Client: Which surface of the target does this antibody Fv cover?

Consultant: It covers a stretch of strands and neighboring helices on a bacterial GTP pyrophosphokinase. All structures and binding outcomes here are computational estimates, and none has been measured.

Client: The target sequence is: MLTREEEVLVQQLCFQKLHMQYRGALREIETKLKVINDELTLTTSHANPIEYIKTRLKSPESIIQKMHHRDIPISLTNMQEEITDIAGARVVCSFNEDIYLIARTIAKQEDIRVITVKDYMKEPKENGYRSYHMIVELPIFLSEGKIMRPVEIQLRTIAMEFWASLEHKLKYKQEIKNSAYIISELKKCADAISNLDQDMQEIRNLIESEGK

The starting Fv is: VH: DVQLQESGPSLVKPSQTLSLTCSVTGDSVSNGYWSWIRKFPGNRLEYMGYVEDPVFFYYNPSLKSRISITRDTSKNQYYLDLNSVTTEDTATYYCANGDLDYWGQGTLVTVSA VL: DIVLTQSPATLSVTPGNSVSLSCRASQSILFYLHWYQQKSHESPRLLIKYAEDLLSGIPSRFSGSGSGTDFTLSINSVETEDFGMYFCQQQYQRPPTFGGGTKLEIK

The two are predicted to dock like this:
């Protein structure tokens, strides 16, 4: 629930303009990803490296709630410094190597600036979470000039998305007394999924070497 | 065709604030974001931070409590303020655009008593 | 912060010979490494982005390779205009950090 001061901040023109700018960046990155996928599908042996893209723009209320949970004082400056997932794009790819192909292709776009990367495929989280995270900034051309706004891109295989989605639902249920055991069992599932992704990658590599 | 030029004092006393100006031509400082980098004696480079507008900026955590980067769109300039300097802040200071492909010539600032 | 270690600190070469400059990262940075050249009394100049992508206008005698933690800048048939400092820089995590540099000088 928002306080009165927080409701006033959300209604301010400055906040609304900032939120619109994040929406613009998200629209631009989604279009970029679609164009990249179209080109790669046409020019490589990798049919349709992106299965689908899902975008999310955090609501003003969700932004403020996240700042509260992290004990961050409410201000526009703190928001931009501390909240990196206001504009989020989830990119579900076919194979492990497609993740790195898409990531490299985005990073090399002339108007894209890579801010930070976390490769959870190589260094999974404790619970087995695997994904490739990158925060990028891209230009938004407005009447007052060019601005750069960030988008968090999360790249996953179908199997990684399956695991992450279900893990989220399970933790939503709250109050699990044996959390260390549950985390261990979730990790076992993630590791099994990772092995399957690796096997599927090897099968594609075999097929492509025979098709030359 | 983008040109950047640093200006400011070449000598600053310890505990004072180092203040530098970057004048930009060939582009508007309201377009994108604008950086400061410094090069210490011994050739070590350090990215200091950038400014885009009063809400969007980044400061290297090593400098966060001491650094401020601001802009003035009417003069097409942006500024570095580094508070409470010590002799360890002696360096050549460069301004640069966001992509770090256009750099100023650099200005040497010495911090000494 | 990610530390980049460049070696050797100084490399003496006769024009016409080839050289390789090393940059090692304290952790994997995948391909997020850039190379800069800084000649005496000049500002840094970006040569190579993302380990191996040569910028437009940079002579083809320059090339980059490597991934993960170990990166190499190679100069085939060094020319007199190539002498100066070379820096690597990572763009994997904030803050972006630079290596200590390699001075390429005439033998």
């Amino acid at each position: 629930m928002l306080t009165r001061e927080e409701e006033v901040l959300v209604q301010q023109l400055c906040f609304q303009k900032l939120h619109m700018q994040y929406r613009g960046a998200l629209r631009e990155i989604e279009t970029k990803l679609k164009v990249i996928n179209d080109e790669l599908t046409l020019t490589t042996s990798h049919a349709n490296p992106i299965e689908y893209i899902k975008t999310r723009l955090k609501s003003p209320e969700s932004i403020i709630q996240k700042m509260h949970h992290r004990d961050i004082p409410i201000s526009l400056t703190n928001m931009q410094e501390e909240i990196t997932d206001i504009a989020g794009a989830r990119v579900v790819c076919s194979f492990n190597e497609d993740i790195y192909l898409i990531a490299r292709t985005i990073a090399k776009q002339e108007d894209i600036r890579v801010i930070t990367v976390k490769d959870y495929m190589k260094e999974p989280k404790e619970n087995g979470y695997r994904s490739y995270h990158m925060i990028v900034e891209l230009p938004i051309f407005l009447s007052e000039g060019k601005i750069m706004r960030p988008v968090e891109i999360q790249l996953r295989t179908i199997a990684m998305e399956f695991w992450a989605s279900l893990e989220h639902k399970l933790k939503y249920k709250q109050e699990i007394k044996n959390s260390a055991y549950i985390i261990s069992e979730l990790k076992k599932c993630a590791d099994a999924i990772s092995n399957l992704d690796q096997d599927m990658q090897e099968i594609r590599n075999l097929i492509e070497s025979e098709g030359k | 065709d983008v040109q950047l030029q640093e200006s400011g004092p070449s000598l600053v006393k310890p505990s004072q604030t180092l203040s530098l100006t970057c004048s930009v031509t060939g582009d508007s400082v309201s377009n994108g974001y604008w950086s400061w980098i410094r090069k210490f004696p011994g050739n070590r480079l350090e990215y200091m931070g950038y400014v885009e507008d009063p809400v969007f900026f980044y400061y290297n955590p090593s400098l966060k409590s001491r650094i401020s980067i601001t802009r003035d769109t009417s003069k097409n300039q942006y500024y570095l303020d580094l508070n409470s300097v010590t002799t360890e802040d002696t360096a050549t200071y460069y301004c640069a655009n966001g992509d770090l492909d256009y750099w100023g010539q650099g200005t040497l600032v010495t911090v000494s008593a | 912060d990610i530390v980049l270690t460049q070696s050797p600190a100084t490399l003496s070469v006769t024009p016409g010979n080839s050289v390789s400059l090393s940059c090692r990262a304290s952790q994997s940075i995948l391909f997020y490494l850039h190379w800069y050249q800084q000649k005496s009394h000049e500002s840094p100049r970006l040569l190579i982005k993302y380990a191996e992508d040569l910028l437009s206008g940079i002579p083809s005698r320059f090339s980059g390779s490597g991934s993960g933690t170990d990166f190499t800048l190679s100069i085939n048939s060094v020319e007199t205009e190539d002498f100066g400092m070379y820096f690597c820089q990572q763009q994997y995590q904030r803050p972006p950090t630079f290596g200590g540099g390699t001075k390429l000088e005439i033998k």

Numbering runs sequentially along each chain. H: and L: mark the binder's heavy and light chains, and target residues have no prefix. What happens with H:valine 55 to isoleucine plus L:leucine 30 to glutamate?

Consultant: The pair gives a large predicted gain and becomes the reference, the design to beat. H:Ile55 keeps valine's contacts with Leu76 and Gln80. L:Glu30 gives up leucine's packing against Asp119 and Lys122 but adds a hydrogen bond to Tyr132, despite Asp119's like charge nearby. That bond or the bulkier isoleucine may help, but neither is isolated.

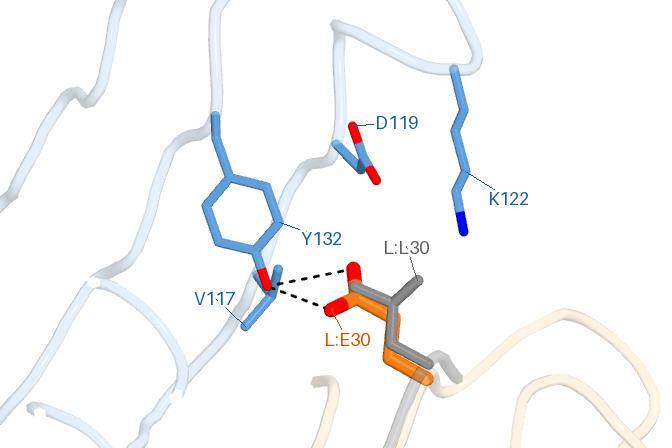
L:leucine 30 to glutamate is shown near Asp119, Lys122 and Tyr132, with the old side chain gray, the new one orange and target residues blue. Here and below, any dashes link polar atoms that lie close in one sampled model; some don't hold up in repeat predictions, and the text doesn't count them.

Client: What about H:phenylalanine 57 to leucine?

Consultant: Predicted binding is about the same, so the reference stays. Phenylalanine rests against Thr77 and bonds through its backbone to Gln80, while leucine only grazes Gln80. The ring seems dispensable.

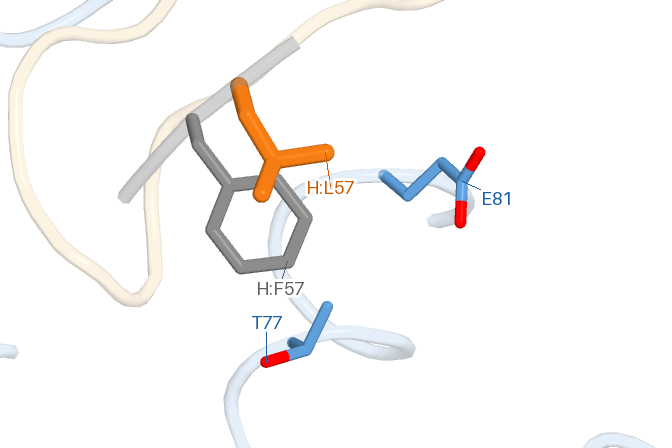
H:phenylalanine 57 to leucine is shown beside Thr77 and Glu81.

Client: And H:asparagine 31 to aspartate?

Consultant: The calculation is indifferent, and asparagine stays. It lies against Lys146, which aspartate hardly reaches. An opposite charge nearby does not guarantee a salt bridge.

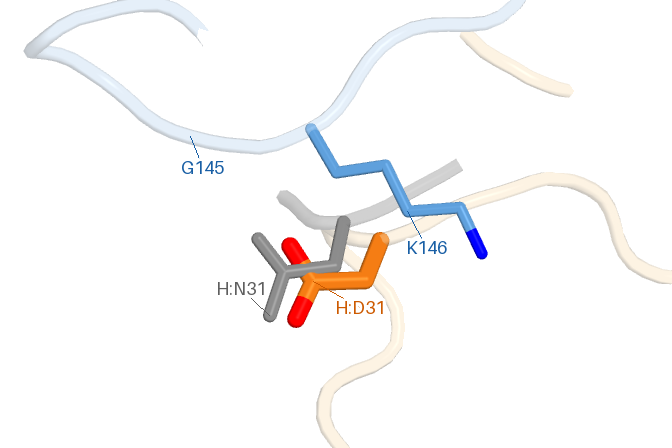
H:asparagine 31 to aspartate appears with Gly145 and Lys146.

Client: How does L:glutamine 91 to leucine fare?

Consultant: It makes little predicted difference and is not kept. Glutamine hydrogen-bonds to the Val114 backbone, whereas leucine merely brushes Val114 and Ile115. That bond apparently contributes little overall.

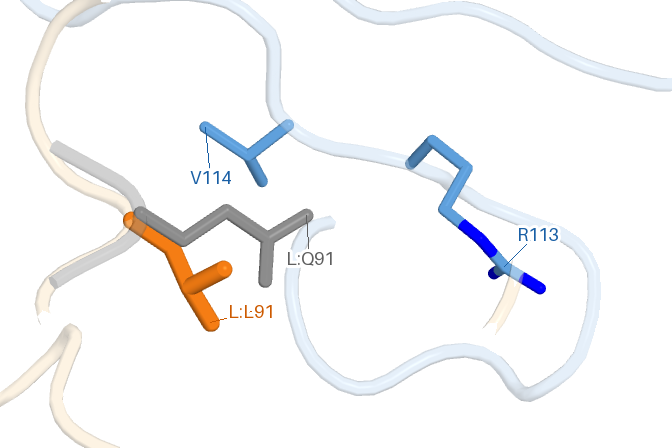
L:glutamine 91 to leucine is drawn with Arg113 and Val114.

Client: What does H:glutamate 52 to aspartate do?

Consultant: The prediction hardly moves, so glutamate remains. The shorter acid keeps the salt bridge to Arg149 but loses the hydrogen bond to the Met148 backbone.

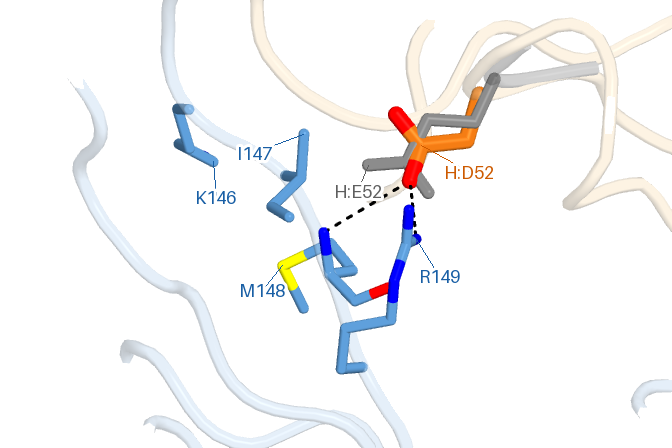
H:glutamate 52 to aspartate is shown near Met148 and Arg149.

Client: And H:phenylalanine 56 to serine?

Consultant: This is predicted to impair binding and is dropped. The ring lies against Gln80, Arg149 and Pro150, while serine only skims the first two. H:Ile55 also loses its backbone bond to Gln80. Serine is probably too small to fill this space.

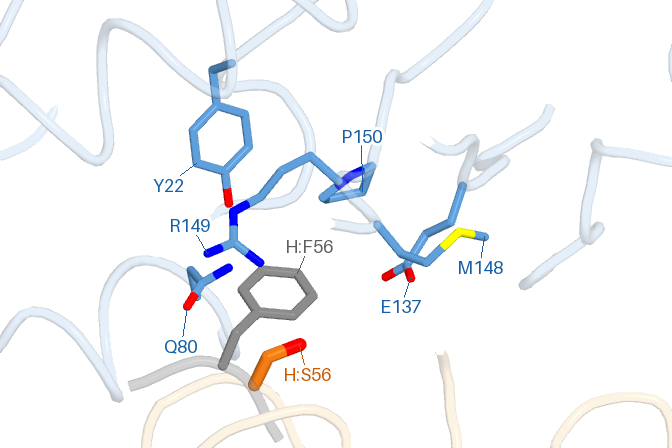
H:phenylalanine 56 to serine appears among Tyr22, Gln80, Arg149 and Pro150.

Client: What about combining H:tyrosine 33 to glutamate, H:phenylalanine 56 to glutamate, L:tyrosine 92 to tryptophan and L:arginine 94 to methionine?

Consultant: Predicted binding is far weaker, and the reference stands. There, H:Tyr33 contacts Arg113 and Met148, H:Phe56 covers the Pro150 patch, L:Tyr92 pairs backbones with Val117, and L:Arg94 touches Ile115. The variant cannot be placed reliably, so its contacts are unknown. Trading two rings for acids plausibly costs packing, but no single substitution can be blamed.

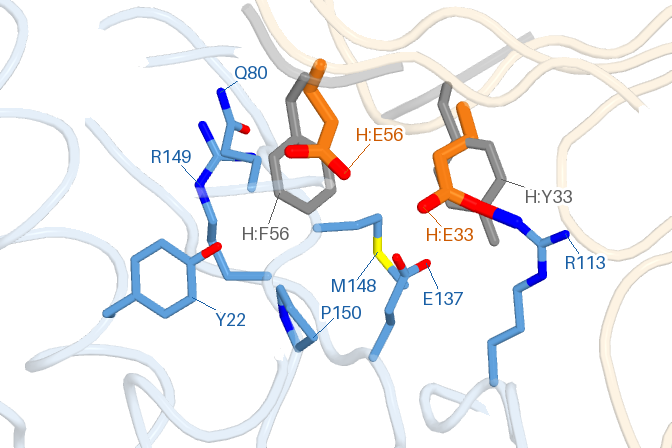
H:phenylalanine 56 to glutamate and H:tyrosine 33 to glutamate are shown with Gln80, Arg113, Glu137, Met148 and Arg149.

Client: How about H:phenylalanine 56 to arginine with L:glutamate 30 to aspartate?

Consultant: The calculation rates this about level, so neither is adopted. H:Arg56 retains contact with Gln80 and Arg149, loses Pro150, and forms a salt bridge with Glu137, though Arg149 shares its charge. L:Asp30 keeps the Tyr132 bond and pairs with Lys122. Elsewhere, the links from H:Tyr50 to Glu137 and H:Glu52 to Arg149 disappear, so gains and losses may cancel.

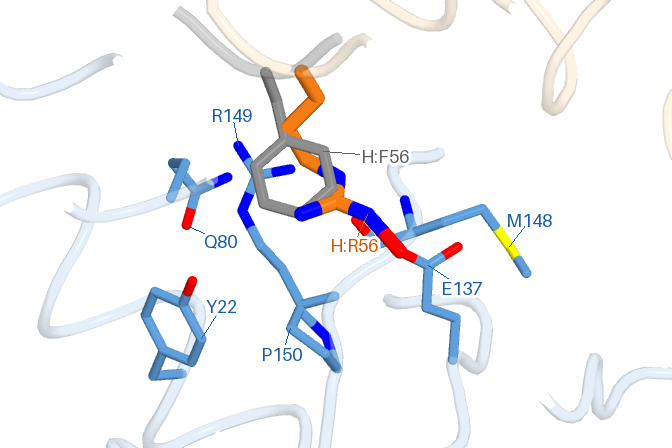
H:phenylalanine 56 to arginine is drawn with Gln80, Glu137, Arg149 and Pro150.

Client: And L:glutamine 93 to arginine?

Consultant: Predicted binding is essentially unchanged, and glutamine stays. Both residues hydrogen-bond to the Val117 backbone, and the added charge finds no acidic partner on the target.

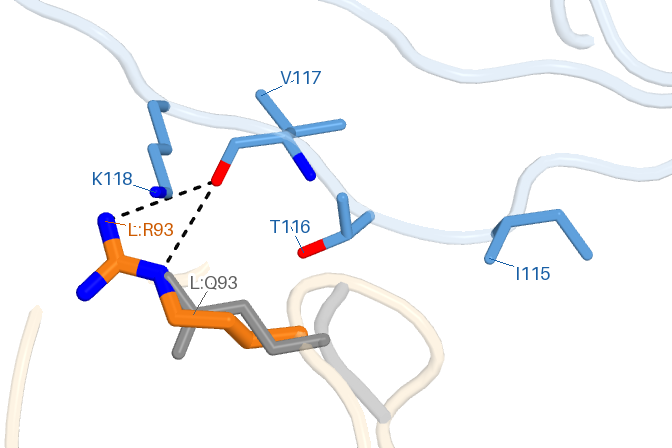
L:glutamine 93 to arginine appears beside Thr116, Val117 and Lys118.

Client: What comes of H:glycine 32 to arginine?

Consultant: It brings neither a predicted gain nor a loss, and is set aside. Glycine lightly touches Lys146 and Met148, while arginine, for all its length, makes no lasting target contact.

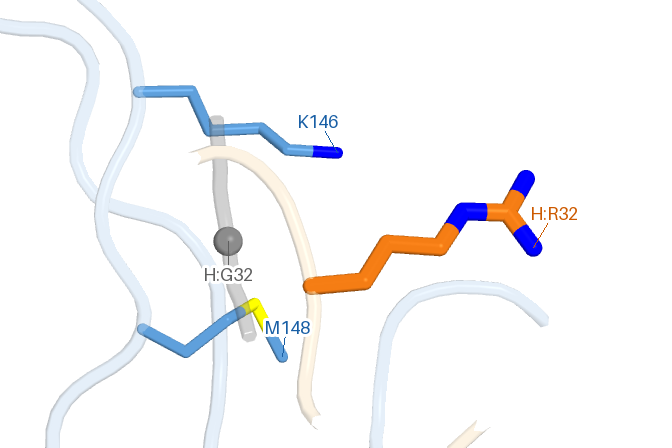
H:glycine 32 to arginine is shown near Lys146 and Met148.

Client: What about H:phenylalanine 57 to leucine together with L:phenylalanine 31 to asparagine?

Consultant: The pair is strongly disfavored by the calculation and is discarded. No reliable binding arrangement emerges. Since H:Leu57 alone is neutral, suspicion falls on losing L:Phe31, which covers Arg104, Ala107 and Lys108. A small polar amide probably cannot replace a ring on that helix, although a joint effect remains possible.

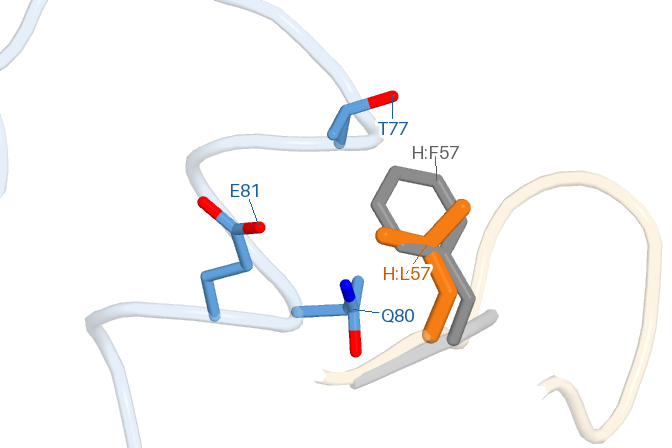
H:phenylalanine 57 to leucine is laid onto the earlier design's pose, beside Thr77, Gln80 and Glu81.

Client: And H:glutamate 52 to glutamine?

Consultant: Predicted binding is stronger, making this the new reference. Glutamine gives up the Arg149 salt bridge but keeps the bond to the Met148 backbone and settles against that residue. Since aspartate retains the bridge without benefit, fit against Met148 seems to matter more than charge.

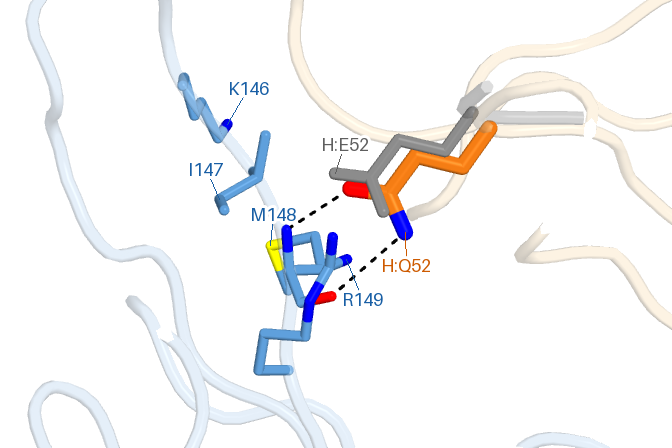
H:glutamate 52 to glutamine is drawn with Ile147, Met148 and Arg149.

Client: How does a variant do with H:proline 54 to valine, H:isoleucine 55 to proline, H:glycine 98 to threonine and H:leucine 100 to aspartate?

Consultant: It roughly ties in the prediction, so none carries forward. H:Pro55 keeps Leu76 and adds packing against Leu18 and Gln80, but H:Thr98 loses glycine's backbone bond to Arg113, and hydrogen bonds to Lys146 vanish elsewhere. H:Val54 and H:Asp100, much like their predecessors, make no firm target contact. The effects may offset one another.

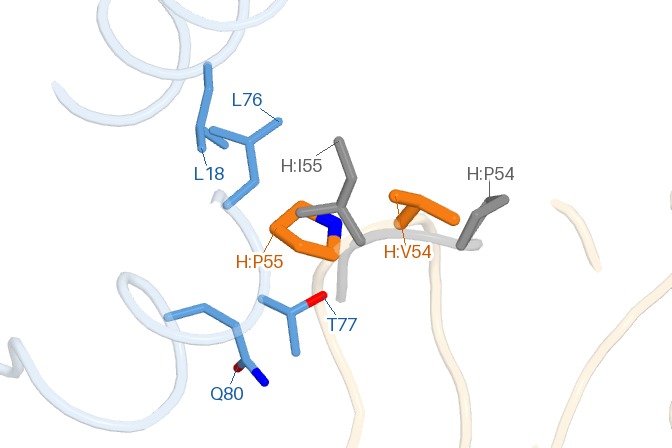
H:isoleucine 55 to proline and H:proline 54 to valine appear with Leu18, Leu76, Thr77 and Gln80.

Client: What about H:asparagine 31 to methionine, H:glycine 32 to leucine, H:tyrosine 50 to glutamate and L:alanine 51 to valine?

Consultant: Together they are predicted to improve binding, and all enter the reference. H:Leu32 trades glycine's backbone bond to Lys146 for packing along Lys146, Ile147 and Met148. H:Glu50 forms a salt bridge with Arg113, where tyrosine only brushes Glu137. H:Met31 loses asparagine's hold on Lys146, and L:Val51, like alanine, has no steady partner. The new packing and salt bridge are plausible causes, but neither is tested alone.

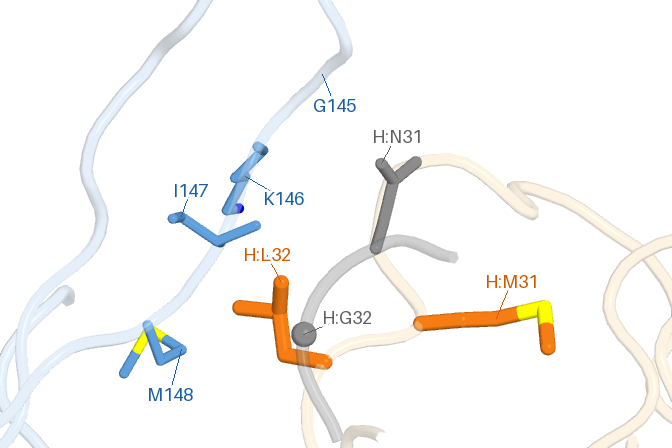
H:glycine 32 to leucine and H:asparagine 31 to methionine are shown along Lys146, Ile147 and Met148.

Client: Which design is best overall?

Consultant: That latest reference, whose predicted binding is far stronger than the starting design's. It carries H:Met31, H:Leu32, H:Glu50, H:Gln52, H:Ile55, L:Glu30 and L:Val51.

Its sequence is: VH: DVQLQESGPSLVKPSQTLSLTCSVTGDSVSMLYWSWIRKFPGNRLEYMGEVQDPIFFYYNPSLKSRISITRDTSKNQYYLDLNSVTTEDTATYYCANGDLDYWGQGTLVTVSA VL: DIVLTQSPATLSVTPGNSVSLSCRASQSIEFYLHWYQQKSHESPRLLIKYVEDLLSGIPSRFSGSGSGTDFTLSINSVETEDFGMYFCQQQYQRPPTFGGGTKLEIK

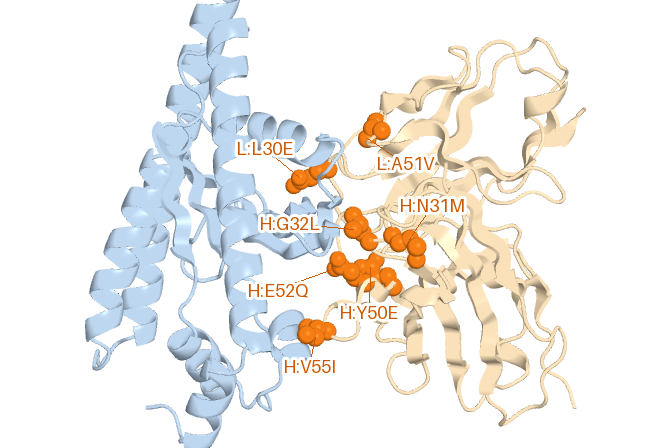
The whole final complex shows the target in pale blue, the binder in pale orange and side chains that differ from the start as orange spheres.

Client: So what does this target want from a binder?

Consultant: The predictions most directly favor a large side chain at H:56, against Gln80 and Arg149, and a neutral amide at H:52 that reaches the Met148 backbone. They probably also favor an aromatic ring at L:31, over the Ala107 helix.

With support only from combined substitutions, they favor hydrophobic residues at H:32 along Ile147 and Met148 and at H:55 by Leu76, an acid at H:50 facing Arg113, and a hydrogen-bond acceptor at L:30 for Tyr132. H:Tyr33 against Arg113 and L:Tyr92 along Val117 remain part of the modelled interface, though their separate worth is untested.

The calculation argues against shrinking H:Phe56 or swapping several contact rings at once. It also gives little reason to add charge for its own sake: aspartate at H:31 and arginine at H:32 or L:93 form no salt bridge with the target and bring no predicted gain.